# Editing a helical minibinder against a LuxR-like domain

The target is an alphaproteobacterial protein containing a LuxR-like transcription factor autoinducer-binding domain.

Target sequence: MGGQNDISTLLARLHAANPSGFAIALHIRFTSPRYLLQSYSKEWIDLYSRNGLVLQDPTVHWGFANTGTVRWSELRSQDEHGVMTLAAEHGKRFGVCVAIMEDGSRSIASFTRPDRELTDDEIAACEADLRNLHRLTQGVETFSPSVHATLKQMSIYLTHG

Starting binder sequence: SPEEEELKARLKRELKRYMIELDRLQGEVSYYDSEKLLKLHAAGDDEEERERIRREYRRKVRPIYREARRTERKAERVIERLRRRQ

Computed backbone of the complex, before any changes:
Amino acid sequence: MGGQNDISTLLARLHAANPSGFAIALHIRFTSPRYLLQSYSKEWIDLYSRNGLVLQDPTVHWGFANTGTVRWSELRSQDEHGVMTLAAEHGKRFGVCVAIMEDGSRSIASFTRPDRELTDDEIAACEADLRNLHRLTQGVETFSPSVHATLKQMSIYLTHG
Amino acid sequence: SPEEEELKARLKRELKRYMIELDRLQGEVSYYDSEKLLKLHAAGDDEEERERIRREYRRKVRPIYREARRTERKAERVIERLRRRQ
Repeated sequence: MGGQNDISTLLARLHAANPSGFAIALHIRFTSPRYLLQSYSKEWIDLYSRNGLVLQDPTVHWGFANTGTVRWSELRSQDEHGVMTLAAEHGKRFGVCVAIMEDGSRSIASFTRPDRELTDDEIAACEADLRNLHRLTQGVETFSPSVHATLKQMSIYLTHG
Repeated sequence: SPEEEELKARLKRELKRYMIELDRLQGEVSYYDSEKLLKLHAAGDDEEERERIRREYRRKVRPIYREARRTERKAERVIERLRRRQ
């Protein structure tokens, strides 16, 4: 009844709380999320995708290997290719990565600020909001089930061997 | 045969390009999805403004959805070629 309004209200709160933006990848199958929400600038999104930074991003690597929360500052020693350094140059100096696994589905998010570390209470709120979005977006997907079935098949052929 | 393995490798490289393209297109849609959701929140109960927001969103994402379908069809053809060579 108010599902999209609930998502929009959560997104507005997250946008206000995280001035350098966020990226929220929901219901990841293999390597592709079924749904993606982000408030980063189009310029950053284009830069990130054009340069394939997802392959070298320590926050993404942590999110696939773990559940819970980790501050970006704890991951900087793993930033071998400078992805987090570049993000900081674009105003994403502090952040938290959150990863959950619920009902057999993984969701991963980062929330960023330009000015200071997130507090423990802010991190707990980010995690709670990710869990809410995870539940609200069950069955939601960008494009079509056919596209996602094809993405799964491509991932299988590309990871074998 | 070495010739068959080279062909499979070329097909897998082509498939990787299509996967990357679909990921990029999803990122573009996500930008507009998030823009729409934030605008709908700001519009509140103004149904005329909410419908204007939805129309603008659909106009922006329609060509992205078309490109995703074209890329999907190309990927399906490559998958079928790989399947036939097993």

The 86-residue binder meets the target with two helices. Helix 1 runs from a hydrophobic patch around target M154 and L158, past the strand holding target Y35 to Q38, to the N-terminal helix bearing target S8, L11, A12 and H15. Helix 2 covers target F143 and follows the target's C-terminal helix from S146 to Y157.

All structures and effects on binding described here are inferred by computation, not observed in experiments. Each round edits the parent, meaning the best design so far, and is judged against it.

## Round 1: S34L

S34L, in helix 1, is predicted to destabilize the complex severely. In the parent, binder S34 hydrogen-bonds to the backbone of target Q38, whereas the variant has no reliable binding pose. Leucine lacks the hydroxyl for that bond and is probably too bulky so close to the strand. The parent stays.

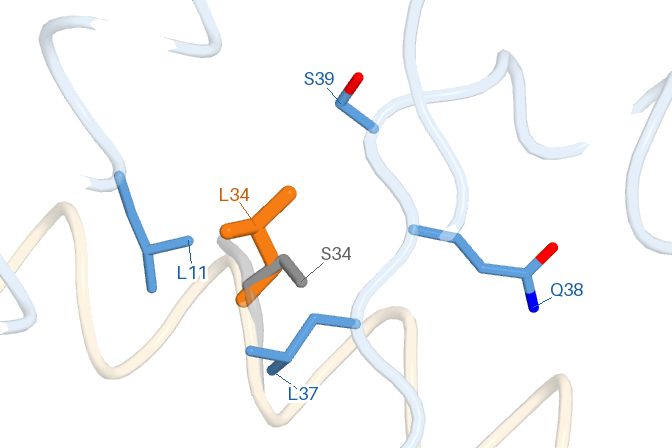
S34L beside target L11, L37, Q38 and S39, with the old side chain gray, the new one orange and target residues blue. Only one of the repeated predictions is pictured each time, with dashes for its possible hydrogen bonds; a bond that most other predictions lack is treated as absent in the text.

## Round 2: D33E

With D33E, in helix 1, the modelled interface improves. Binder D33 only grazes target Y35, but glutamate hydrogen-bonds to it and packs against both Y35 and target L37. Since the charge is unchanged, the extra methylene probably supplies the needed reach. This variant becomes the parent.

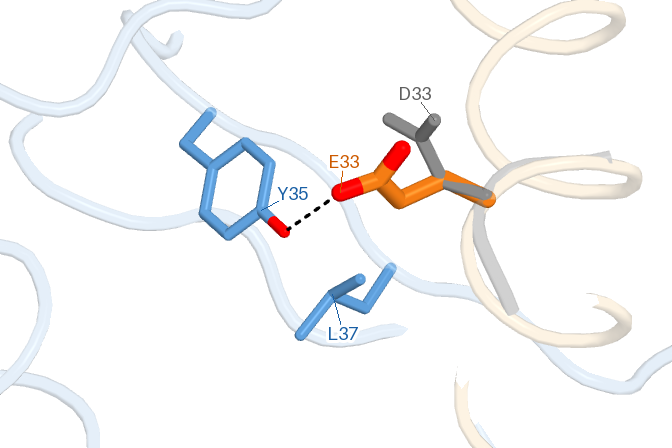
D33E beside target Y35 and L37.

## Round 3: L15M+L38W+R83Y

The modelled interface deteriorates sharply under L15M+L38W+R83Y. In the parent's helix 1, L15 rests on target M154 and L38 on target L11, A12 and H15, while R83 in helix 2 skims target Q153 and Y157. The variant cannot be placed with confidence and is dropped. Tryptophan may crowd the target's N-terminal helix, though no edit is isolated here.

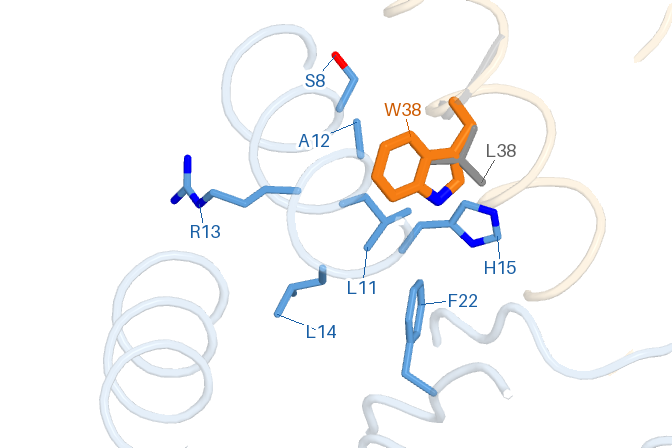
L38W, laid onto the parent's pose, near target L11, A12, H15 and F22.

## Round 4: E33S

E33S, in helix 1, is predicted to destabilize the complex greatly. No dependable pose remains. Serine is probably too short to replace glutamate's hydrogen bond to target Y35 or its packing on target L37, and it also gives up the negative charge. The binder keeps E33.

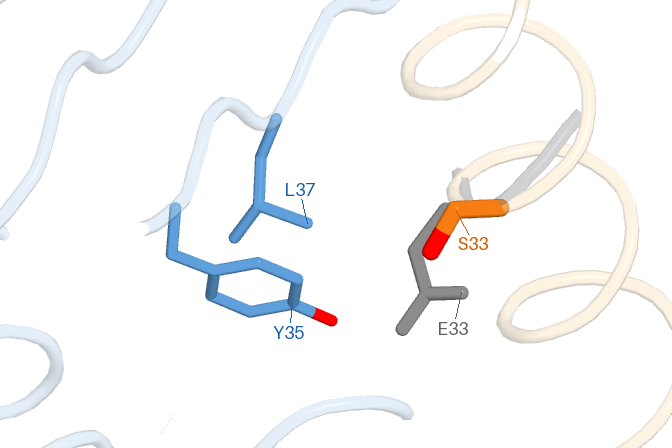
E33S beside target Y35 and L37.

## Round 5: S30A+Y31W+K36R

With S30A+Y31W+K36R, all in helix 1, the modelled interface deteriorates badly. In the parent, S30 hydrogen-bonds to target Q38 and touches target L36 and L37, Y31 lies on target K42 and I45, and K36 hardly reaches target Q4. The variant has no clear pose and is discarded. The lost serine hydroxyl or the larger aromatic ring could be responsible, but the effects cannot be separated.

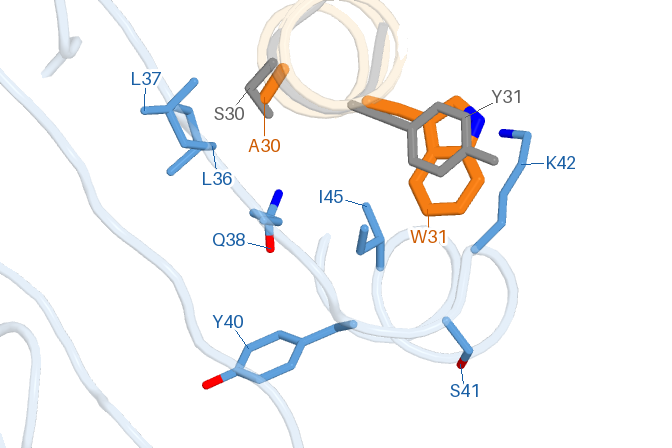
S30A and Y31W near target L36, L37, Q38, K42 and I45.

## Round 6: S30A+H41L+Y65Q

S30A+H41L+Y65Q is predicted to destabilize the complex heavily. Besides removing the hydroxyl that bonds to target Q38, it replaces two rings. Binder H41 in helix 1 covers target S8, T9 and A12, and binder Y65 in helix 2 packs against target F143 while bonding to the backbone of target T142. No trustworthy pose emerges, and the parent stands. S30A is now common to two setbacks, which makes it suspect without proving it the cause.

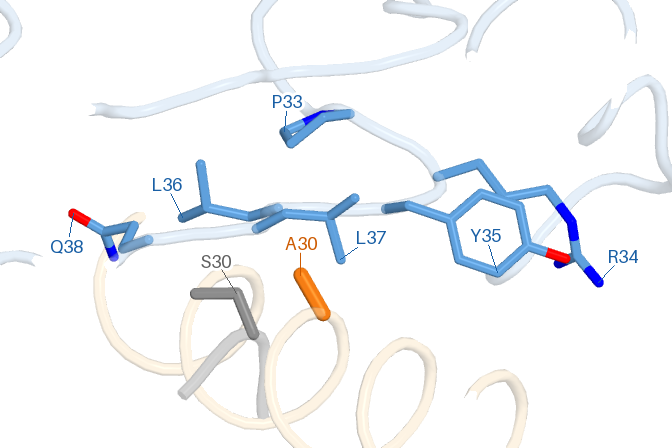
S30A beside target P33 through Q38.

## Round 7: L15A+Y18F+L38N

The modelled interface deteriorates steeply with L15A+Y18F+L38N, all in helix 1. In the parent, L15 packs against target M154, Y18 brushes the same residue, and L38 sits on target L11, A12 and H15. Shortening one leucine and making the other polar plausibly strips away hydrophobic contact, although the variant's pose is too uncertain to show this. None of the edits is kept.

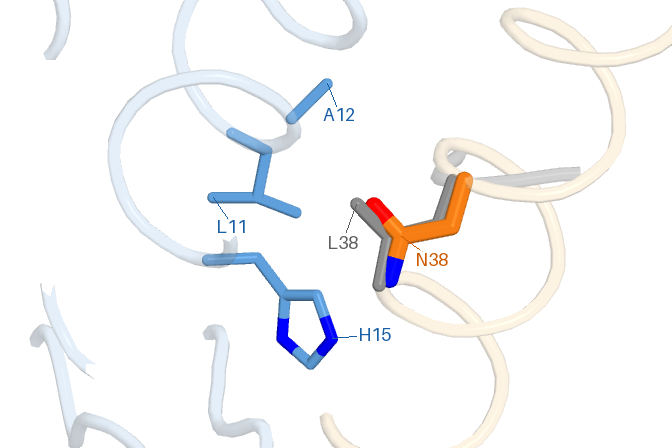
L38N, laid onto the parent's pose, near target L11, A12 and H15.

## Round 8: K12M

K12M, in helix 1, leaves the predicted stability about the same. Lysine has only glancing contact with target Y157, L158 and G161, while methionine packs against them. The added contact brings no clear benefit, perhaps because it lies at the edge of the site. The parent retains K12.

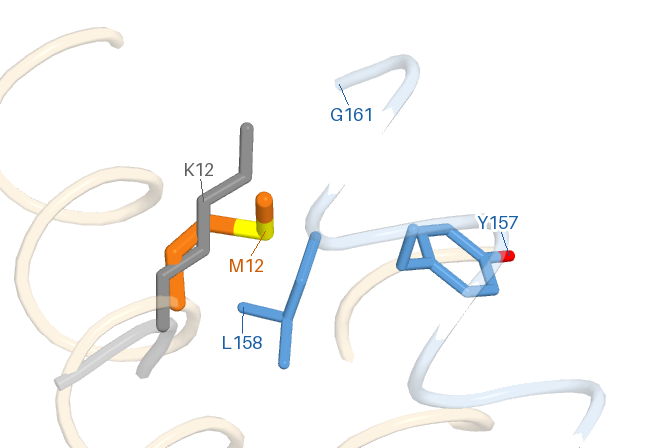
K12M beside target Y157, L158 and G161.

## Round 9: K16A+E33Q+E72V

K16A+E33Q+E72V is predicted to destabilize the complex substantially. Binder A16 still touches target L158, as lysine did. Binder Q33 stays against target Y35 but loses the hydrogen bond and the contact with target L37. In helix 2, V72 keeps target V147 and T150 but gives up glutamate's bond and packing with target S146.

Other contacts shift too. Binder M19 gains target S155, binder S30 bonds to the backbone of target L36, binder L22 trades target V147 for M154, and binder L37 loses target I7. The lost glutamate bonds are a plausible cause, but no single edit can be blamed. The variant is set aside.

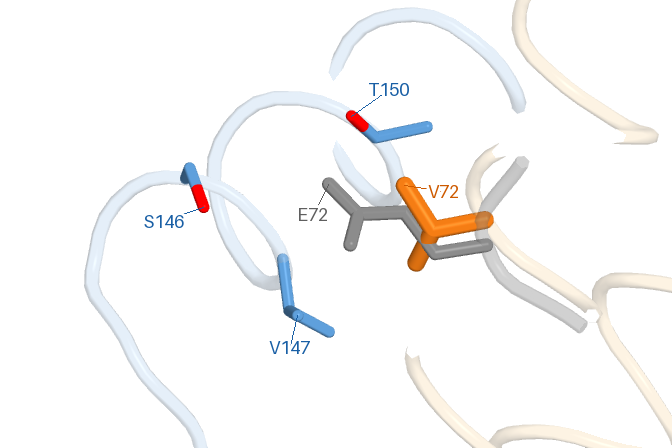
E72V beside target S146, V147 and T150.

## Round 10: Y32E+L37N+E76T

Under Y32E+L37N+E76T, the modelled interface deteriorates greatly. In the parent's helix 1, Y32 grazes target K42 and L37 nestles among target Q4, I7, S8 and L11. In helix 2, E76 hydrogen-bonds to target T150. Asparagine may suit that partly hydrophobic patch poorly, and threonine may fall short of T150, but there is no reliable pose to check either idea. The parent is unchanged.

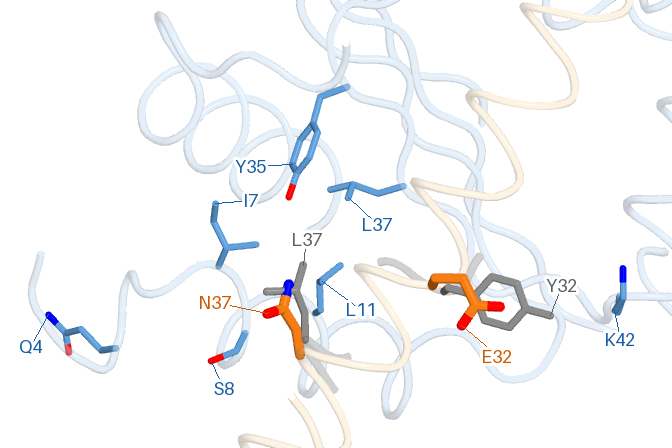
L37N and Y32E near target Q4, I7, S8, L11 and K42.

## Round 11: K16W+R24Q+H41W

K16W+R24Q+H41W, along helix 1, is predicted to destabilize the complex severely. Before the edits, binder K16 leans on target L158, binder R24 scarcely meets target S49, and binder H41 lies over target S8, T9 and A12. The variant finds no convincing pose and is rejected. Either tryptophan might be too large for its place, though neither is tested alone.

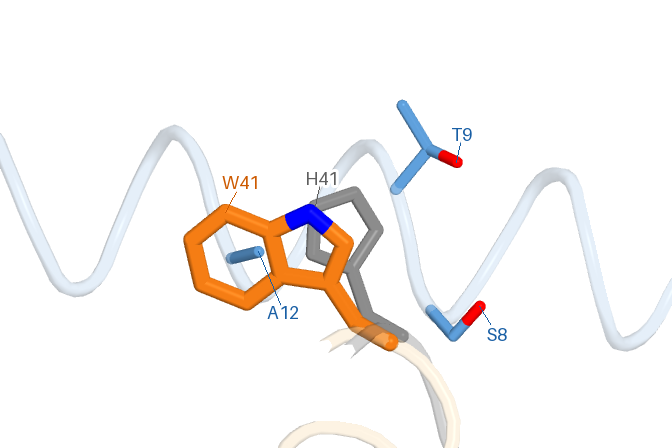
H41W, laid onto the parent's pose, near target S8, T9 and A12.

## Round 12: D23N

The modelled interface is essentially unchanged by D23N, in helix 1. Aspartate just brushes target L151, and asparagine adds only a faint contact with target S32. Charge seems to matter little at this loosely engaged position. The parent keeps D23.

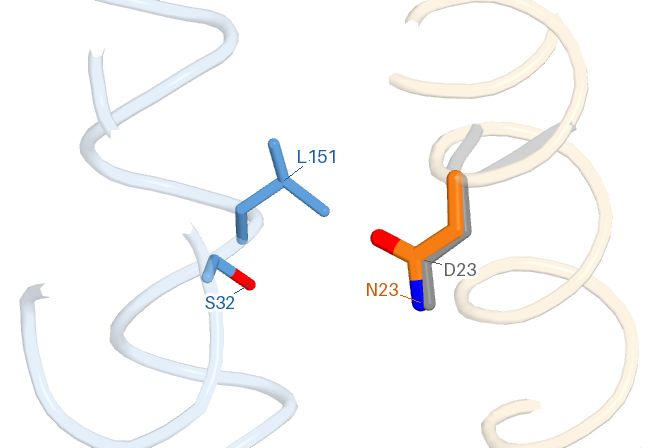
D23N beside target S32 and L151.

## Round 13: L38A

With L38A, in helix 1, the modelled interface deteriorates drastically. Alanine removes most of the side chain that packs against target L11, A12 and H15, and the binder no longer has a well-defined pose. This single edit suggests that L38 is a hydrophobic anchor, whose replacement may also have contributed in rounds 3 and 7. The leucine stays.

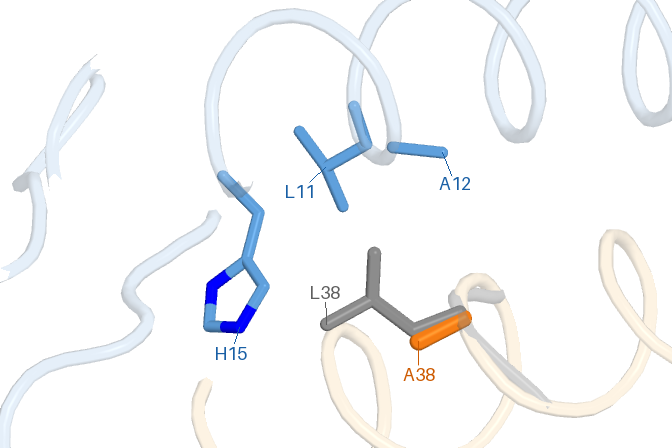
L38A, laid onto the parent's pose, near target L11, A12 and H15.

## Round 14: L37Y

L37Y, in helix 1, is predicted to stabilize the complex. Tyrosine keeps leucine's contacts with target Q4, I7, S8 and L11 and also reaches the target's own L37. Elsewhere, binder S30 gains packing against target Q38, and binder H41 loses target T9. The longer aromatic side chain probably helps by bridging the target's N-terminal helix and strand. This variant becomes the parent.

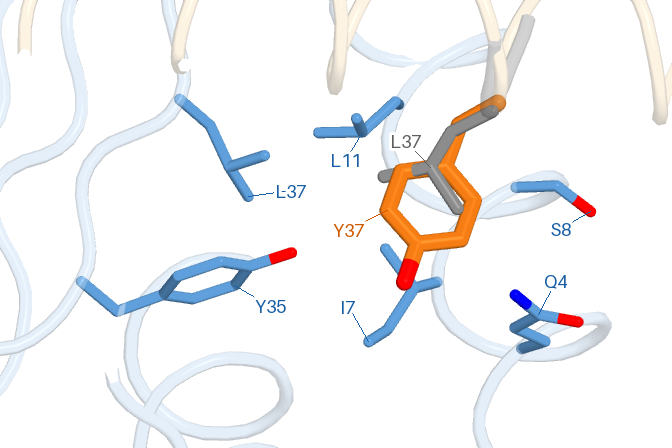
Binder edit L37Y beside target Q4, I7, S8, L11, Y35 and L37.

## Round 15: K12R+M19L+S34T

With K12R+M19L+S34T, all in helix 1, the modelled interface improves. Binder K12 packs against target G161 in this parent, and arginine adds a hydrogen bond to that residue's backbone. Binder L19 preserves methionine's contacts with target M154 and L158. Binder T34 retains serine's bond to the backbone of target Q38 and adds packing against target F22, Q38 and S39.

Unlike leucine in round 1, threonine keeps the hydroxyl and adds only a methyl group, which may be why it fits. The credit belongs to the three edits together, and all are carried forward.

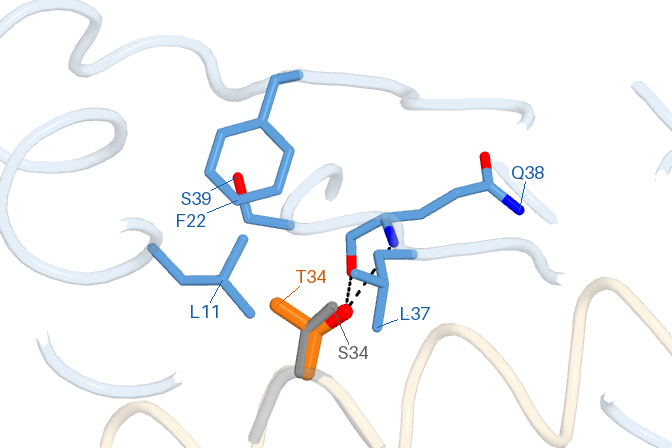
S34T beside target L11, F22, L37, Q38 and S39.

## The final design

The best design carries K12R+M19L+D33E+S34T+L37Y. Its interface is modelled with confidence, and the complex is predicted to be far more stable than the starting one.

Final binder sequence: SPEEEELKARLRRELKRYLIELDRLQGEVSYYETEKYLKLHAAGDDEEERERIRREYRRKVRPIYREARRTERKAERVIERLRRRQ

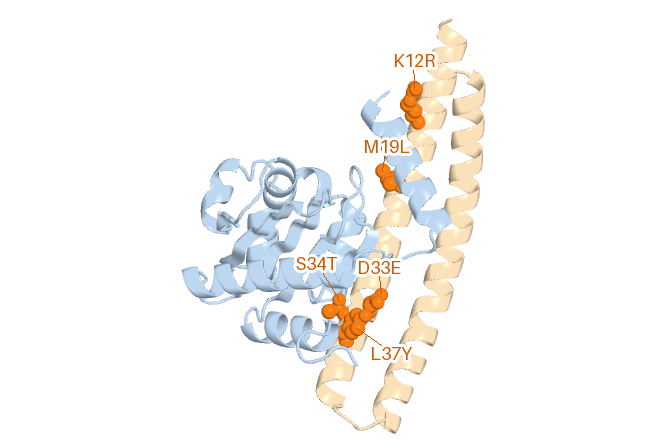
The final complex, with the target pale blue, the binder pale orange and side chains that differ from the start as orange spheres.

## What this target wants from a binder

Against the target's N-terminal helix, the predictions favor substantial hydrophobic side chains: leucine at binder position 38, and tyrosine at 37 to reach the neighbouring strand. Along that strand, they favor hydrogen-bonding groups of suitable length. Binder E33 reaches target Y35, while a small hydroxyl-bearing residue at binder position 34 meets the backbone of target Q38.

The support elsewhere is less direct, resting on modelled contacts and combined edits. Binder L15 and L19 cover target M154 and L158, binder Y65 packs against target F143, and binder H41 rests on target S8 and A12. Binder Q26, S30, E72 and E76 supply hydrogen bonds that appear worth preserving.

The predictions argue against shortening binder E33 or L38, or putting leucine at position 34. More tentatively, they disfavor asparagine at binder positions 37 and 38, alanine at 30, and tryptophan at positions already packed against the target. Peripheral edits such as K12M and D23N are predicted to make little difference.